Mutating a minibinder against a CheX-like domain

The starting design was a 77-residue minibinder that laid a helix and the edge of a sheet against its target, a chemotaxis phosphatase CheX-like domain-containing protein from Actinomycetes. All structures and binding effects described here were computed, not measured.

Target sequence: MTTTTDTPVDTVVRVEDVRALLDGVWESFLGAEEPLLTAALPAHLGGWTAAVSVTGTWRAQITIEVVDPLARLVTAHMLGRDEEPAVEDVRDALGELVNMVGGNIKSLHHGTAMLSLPWVGYGEDAPPPLLRETCRLDLTWRGLPLRVLVHVSASAAAADERRHSG

Starting binder: MEEKLRLYLNLEKEYEFFDGRLIPVYRIEIMVEDEEGNKASMVREFYSPDPDDEEQVERRIRMMIPLLINAFRRERR

Co-folded model of the target and the binder:
């Protein structure tokens, strides 16, 4: 037994690929003038959590944690408005943010998979899935912290394992 | 001030095979076009087993429109 069920999926969800996807989302929807920067962050950020699941031949959860001031700033930029956003708008914008990131990550992989509706909560951690963390990006935008996590598990379909057998 | 944009919206509910089952999938596509023929589009697909999720689809469209228009204006140059 030389092939493992978990290893092939880890090689296709690389931290630099997720970082490039995030940079693209920012450039397209939030502006390119101020970059995302790598930072050292505490284990618990507080604030908002947005998550989306991928289900199919490949299973994952994408999670974005973001402090409240940054969530409000991102929402204002996405809507193209300079007024303080309503909480409902923040929730919906974070849902769209995690959906864009999750959709881009899904598109990096072969196989049939679907995105769930996003989950968004304030003051709550997303439930940890029975999945392995394969990507963790601790970042700031305009000096405010966010974290992107990807947890992945091989699904019951064995598409990645066949590459080692053939 | 010659900003005239056309917005097109297509909303579909379809069923797709996943893991041996037919699962309902919503597909939202919006496209924006200016008078010079420049275009941009945005597509969202997600599954939902719950009839109440159609209200969520409406909220998604409301968020998608300003996102697409702002991105289109930013990149059309």
């Amino acid at each position: 037994m030389t092939t493992t069920t978990d290893t092939p999926v880890d090689t296709v969800v690389r931290v630099e690929d997720v970082r490039a996807l995030l940079d693209g989302v920012w450039e397209s929807f939030l502006g390119a003038e101020e970059p995302l920067l790598t930072a050292a962050l505490p284990a618990h950020l507080g604030g908002w959590t947005a998550a989306v699941s991928v289900t199919g031949t490949w299973r994952a959860q994408i999670t974005i944690e973001v402090v409240d001031p940054l969530a409000r700033l991102v929402t204002a930029h996405m809507l193209g408005r300079d007024e303080e956003p309503a909480v409902e708008d923040v929730r919906d914008a974070l849902g769209e943010l995690v959906n864009m990131v999750g959709g881009n990550i899904k598109s990096l992989h072969h196989g049939t998979a679907m995105l769930s509706l996003p989950w968004v909560g304030y003051g709550e951690d997303a439930p940890p899935p029975l999945l392995r963390e394969t990507c963790r990006l601790d970042l700031t935008w305009r000096g405010l912290p966010l974290r992107v996590l990807v947890h992945v598990s091989a699904s019951a379909a064995a598409a990645d394992e066949r590459r080692h057998s053939g | 001030m010659e900003e005239k944009l056309r917005l097109y919206l297509n909303l579909e509910k379809e069923y797709e095979f996943f893991d041996g089952r037919l699962i309902p999938v919503y597909r939202i596509e919006i496209m924006v076009e200016d008078e010079e023929g420049n275009k941009a589009s945005m597509v969202r697909e997600f599954y939902s087993p719950d009839p109440d999720d159609e209200e969520q689809v409406e909220r998604r469209i409301r968020m998608m429109i300003p996102l697409l228009i702002n991105a289109f204006r930013r990149e059309r140059r």

On the binder's third strand, Tyr47 made a backbone hydrogen bond with target Leu115, and Phe46 rested on target Leu117. Binder Arg44 and Arg60 formed salt bridges with target Glu96. Farther along the binder's helix, Met63 lay against target Leu79, Asp92, Ala93 and Glu96, while Leu67 met target Phe29 and Met78. Each round mutated the baseline, meaning the best binder found up to that point.

1. L67V, in the binder's helix, gave a far better predicted binder and became the baseline. Valine touched target Phe29 and Met78 just as leucine had. Nearby, binder Met63 reached target Asp89 and binder Asn70 reached target Leu79, while binder Ile23 and Met42 came away from target Met114 and Phe29, respectively. The shorter side chain may have let the helix settle more comfortably on this hydrophobic patch.

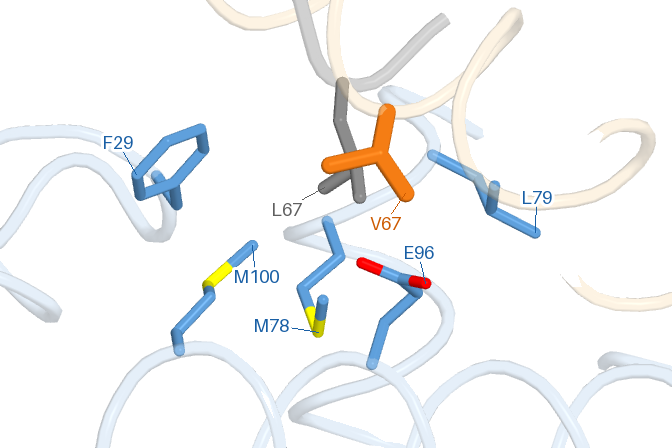
L67V near target Phe29, Met78 and Leu79, with the old side chain in gray, the new one in orange and target residues in blue. These views use one predicted model apiece and draw its polar contacts as dashes; the text goes by what most predictions agree on, which may be fewer bonds.

2. With D19G, predicted binding was essentially unchanged, and the baseline stayed. Neither aspartate nor glycine made lasting contact with the target from this binder loop, which probably explains why removing a charge and adding flexibility mattered so little.

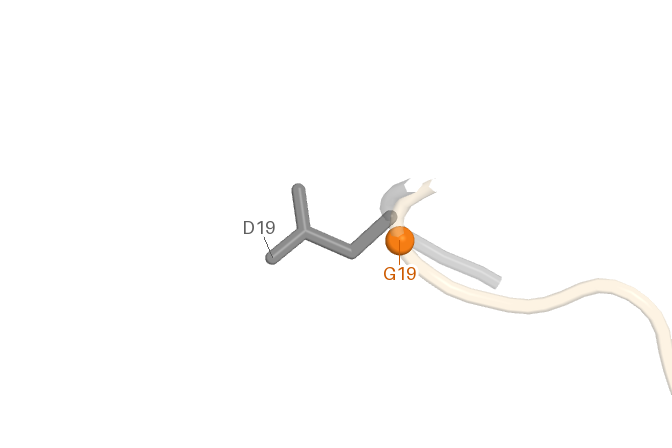
D19G, with no target residue close enough to be drawn.

3. R60Y was computed to be strongly unfavorable and was dropped. In the baseline, this helix arginine formed salt bridges with target Asp92 and Glu96, hydrogen-bonded to the Asp92 backbone and lay against Pro118. Tyrosine instead touched and hydrogen-bonded to target Glu96 and Asn99. Lost charge, lost contact with the proline and the bulk of a rigid ring were all possible causes.

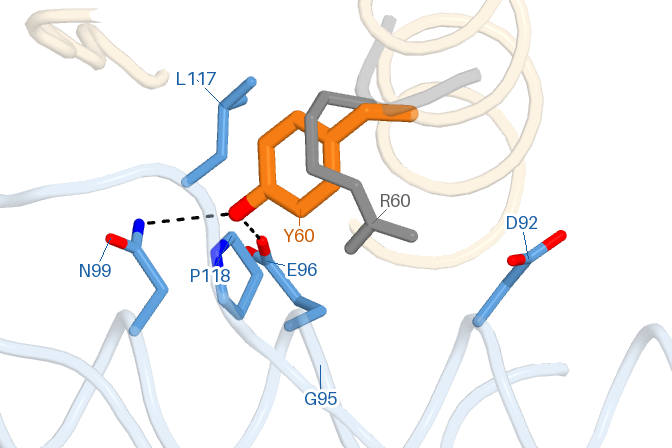
R60Y among target Asp92, Glu96, Asn99 and Pro118.

4. R60L left predicted binding about where it was and was not adopted. Leucine also gave up the salt bridges, but it stayed on target Pro118, and binder Gln56 gained a hydrogen bond to that proline's backbone. Charge loss alone therefore seemed a poor explanation for the tyrosine result. More likely, the site suited an aliphatic chain that could lie against the proline.

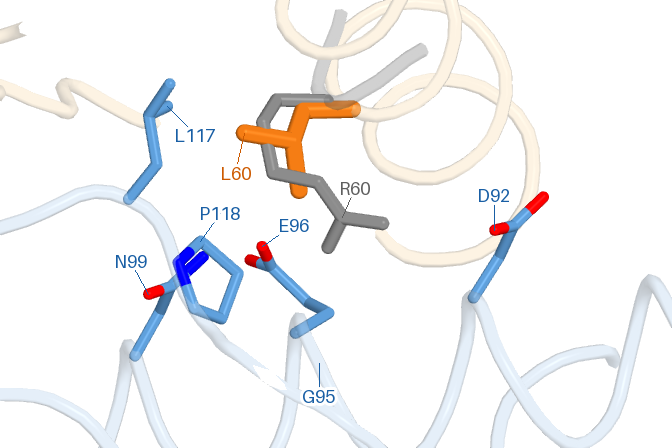
R60L beside target Asp92, Glu96, Leu117 and Pro118.

5. F18L, on the binder's first strand, made no real difference to predicted binding, so the baseline stood. Phenylalanine had covered target Thr55, Gly56 and Met114, whereas leucine had no persistent partner. The ring's contacts at this edge of the interface apparently contributed little.

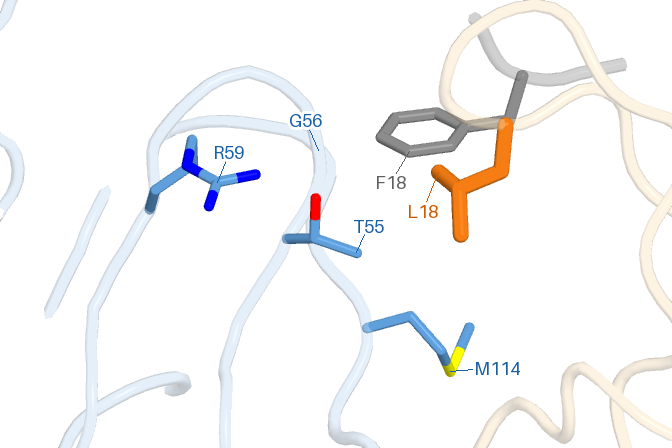
F18L near target Thr55, Gly56 and Met114.

6. The modelled interaction got much weaker with M63L, which was discarded. From the binder's helix, methionine had stretched across target Leu79, Asp89, Asp92, Ala93 and Glu96. Leucine kept Asp92, Ala93 and Glu96 but fell short of the others. Since both residues are hydrophobic, the difference probably lay in shape, with a long, unbranched chain following this surface better.

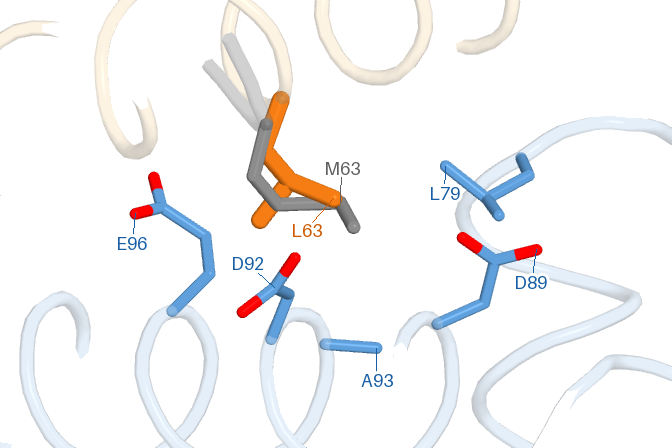
M63L against target Leu79, Asp89, Asp92, Ala93 and Glu96.

7. F72V was expected to be a weaker binder and was set aside. Neither side chain at this helix position engaged the target consistently, and binder Met42 even regained target Phe29, so the contacts did not explain the loss. The large ring may have supported the binder's own fold.

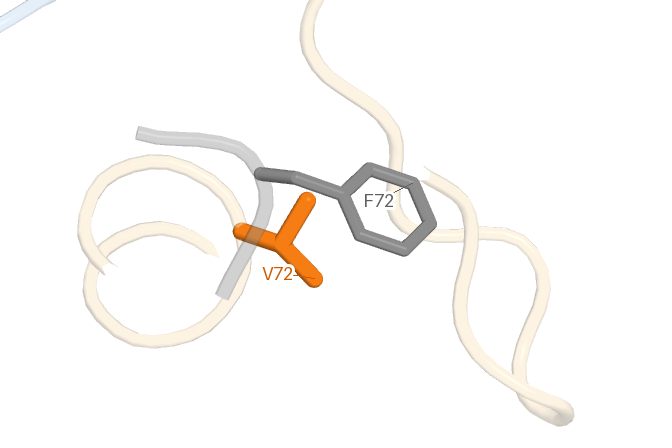
F72V, with no target residue within drawing range.

8. F46M and Q56I together reduced predicted binding, and neither was kept. On the third strand, methionine held on to target Leu117 but lost the phenylalanine's contact with target Ser116. In the helix, isoleucine sat against target Leu117, which glutamine had only grazed. That added hydrophobic contact may not have made up for the missing ring, though either mutation could have been responsible.

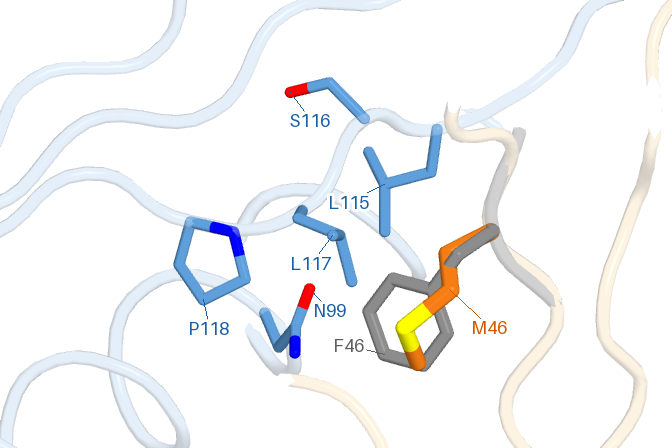
F46M near target Ser116, Leu117 and Pro118.

9. M42L with N70M made a much poorer predicted binder and went no further. Leucine on the third strand reached target Phe29, where methionine had only brushed target Glu96 and Met100. In the helix, Asn70 had hydrogen-bonded to the backbone of target His77 and Met78 and touched Leu79 and Gly80; its replacement retained only Gly80. Methionine has no amide to satisfy those backbone groups, a plausible cause that the paired change could not confirm.

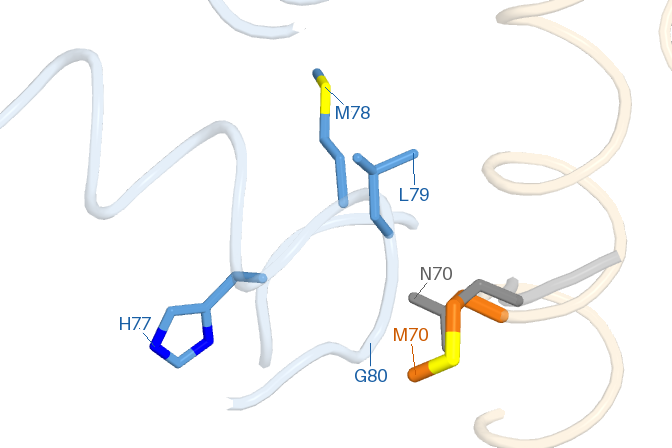
N70M beside target His77, Met78, Leu79 and Gly80.

10. Combining F46H and Y47E on the third strand was computed to be highly unfavorable, and the baseline was retained. Histidine scarcely reached target Leu117 and lost Ser116. Glutamate formed a salt bridge with target Lys106 and still touched Met114, but gave up tyrosine's hydrogen bond to Thr55, and its bond to the Leu115 backbone was no longer backbone to backbone. Binder Arg60 also left target Pro118. An exposed ion pair was probably a poor trade for aromatic packing and strand pairing.

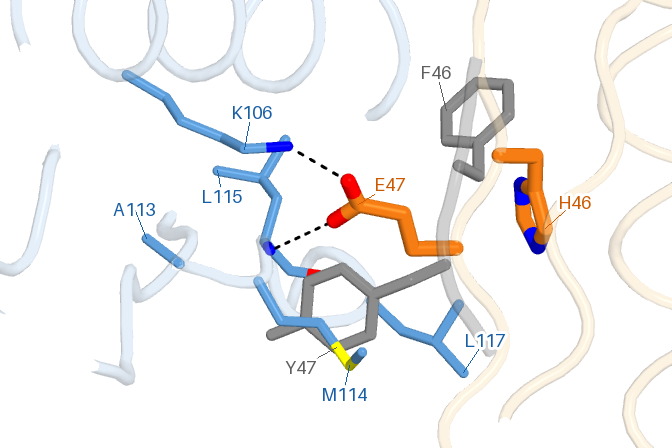
F46H and Y47E near target Lys106, Met114, Leu115 and Leu117, with the old binder superposed on the new pose.

11. Predicted binding was improved by S48I with P66R, and both joined Val67 in the new baseline. On the third strand, isoleucine packed against target Leu117, which serine had hardly reached. Arginine kept proline's contact with target Leu79 and added a salt bridge to Asp89, despite lying near the like-charged target Arg81. Removing a proline may also have steadied the helix. The gain came even though binder Phe18, Asp53 and Met63 left target Met114, Leu117 and Asp89, respectively, and it could not be assigned to either mutation alone.

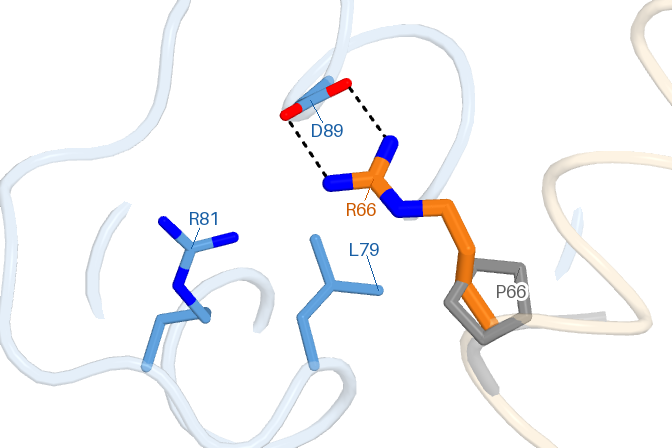
P66R among target Leu79, Arg81 and Asp89.

12. With F46D and R60L, the modelled interaction got weaker, and the pair was rejected. Phenylalanine had rested on target Asn99 and Leu117. Aspartate instead formed a salt bridge with target Lys106, touched Met114 and took over the backbone bond to Leu115 from binder Tyr47, as though the strand had slipped register. Leu60 lacked arginine's hold on target Asp92 and Pro118. Because R60L had been tolerated on the earlier baseline, the aspartate was the likelier cause.

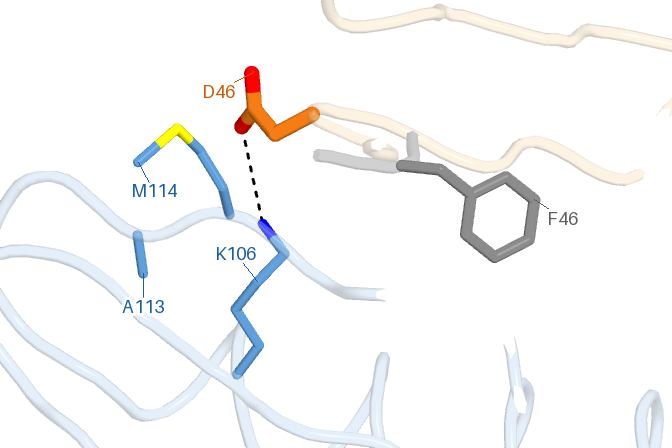
F46D near target Lys106, Ala113 and Met114, with the old binder superposed on the new pose.

13. F46Y plus V67A was computed to be roughly neutral and was not carried forward. Tyrosine preserved the ring's contacts with target Asn99 and Leu117, adding a hydrogen bond to Asn99 and contact with Ser116. Alanine, like valine, touched target Phe29 and Met78. Unless opposing effects cancelled, either aromatic ring served at binder position 46 and either small side chain at 67.

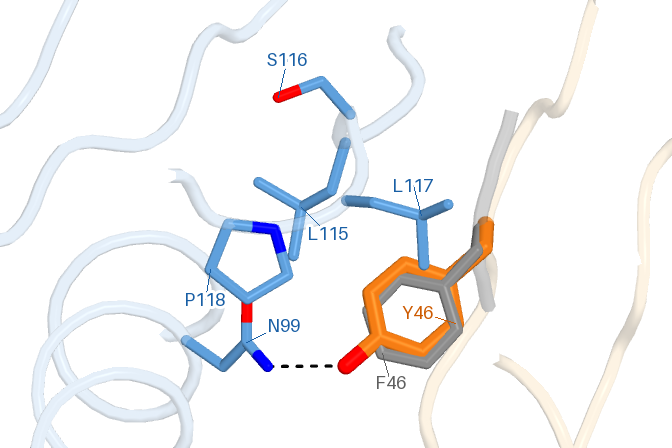
F46Y beside target Asn99, Ser116 and Leu117.

14. After A71F and R74N, near the end of the binder's helix, predicted binding was much the same, and the baseline held. Phenylalanine extended alanine's contact with target Phe29 to Ser28. Asparagine lost the hydrogen bond that the longer arginine had made to the Phe29 backbone, and binder Met42 came off Phe29. Gains and losses may have balanced, or this end may simply have been tolerant.

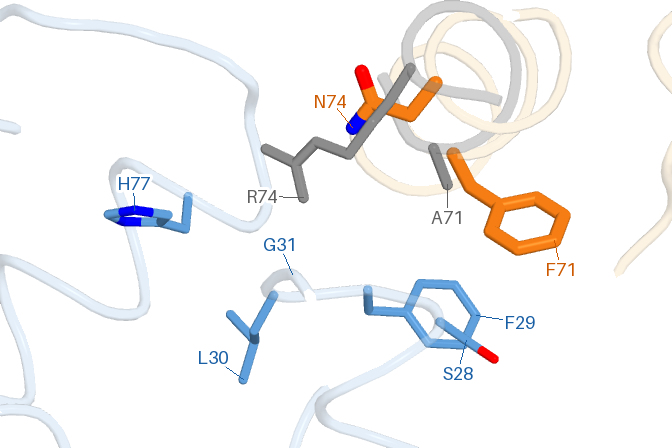
A71F and R74N near target Ser28, Phe29 and Leu30.

15. M63I with V67P was expected to be a far weaker binder and was not retained. Methionine had lain on target Asp92 and Ala93, and valine on target Phe29 and Met78, but the variant could not be placed reliably, so its contacts were unknown. Proline may have disrupted the helix, and branched isoleucine may have fitted poorly, as leucine seemed to in round 6.

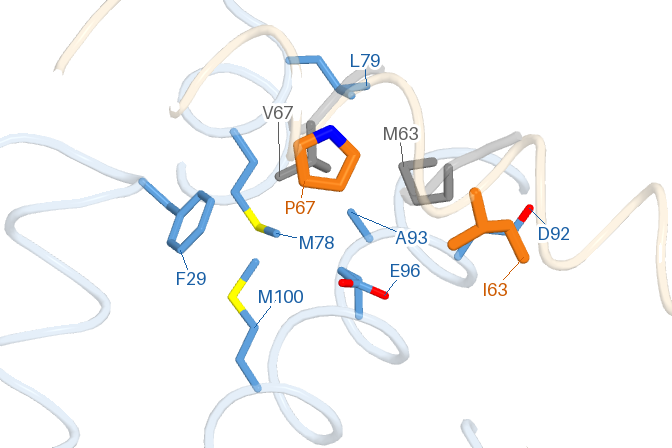
M63I and V67P near target Phe29, Met78, Asp92 and Ala93, with the variant superposed on the earlier design's pose.

The best design was the baseline from round 11, carrying S48I, P66R and L67V. It was a far better predicted binder than the start, with a confidently modelled interface.

Final binder: MEEKLRLYLNLEKEYEFFDGRLIPVYRIEIMVEDEEGNKASMVREFYIPDPDDEEQVERRIRMMIRVLINAFRRERR

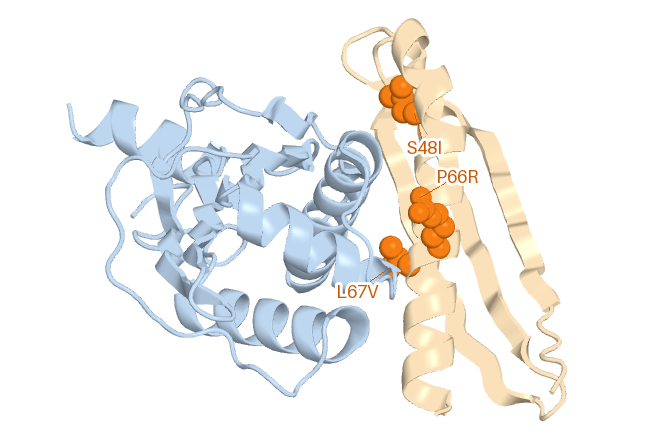
The whole final complex, with the target in pale blue, the binder in pale orange and side chains that differ from the start as orange spheres.

Along the binder's helix, the predictions favor a small hydrophobic residue at 67 against target Phe29 and Met78, and a flexible methionine at 63 over target Asp92 and Ala93. Binder position 60 takes arginine or leucine against target Pro118. Paired mutations point more tentatively to asparagine at 70 for the backbone of target His77 and Met78, and arginine at 66 for target Asp89.

On the binder's third strand, the favored pattern, also drawn from paired mutations, is phenylalanine or tyrosine at 46 and isoleucine at 48 against target Leu117, with tyrosine at 47 covering target Met114 and pairing with the Leu115 backbone. The predictions argue against acidic residues at 46 or 47, even with a salt bridge to target Lys106, and against tyrosine at 60, branching at 63, probably proline at 67, and shrinking binder Phe72.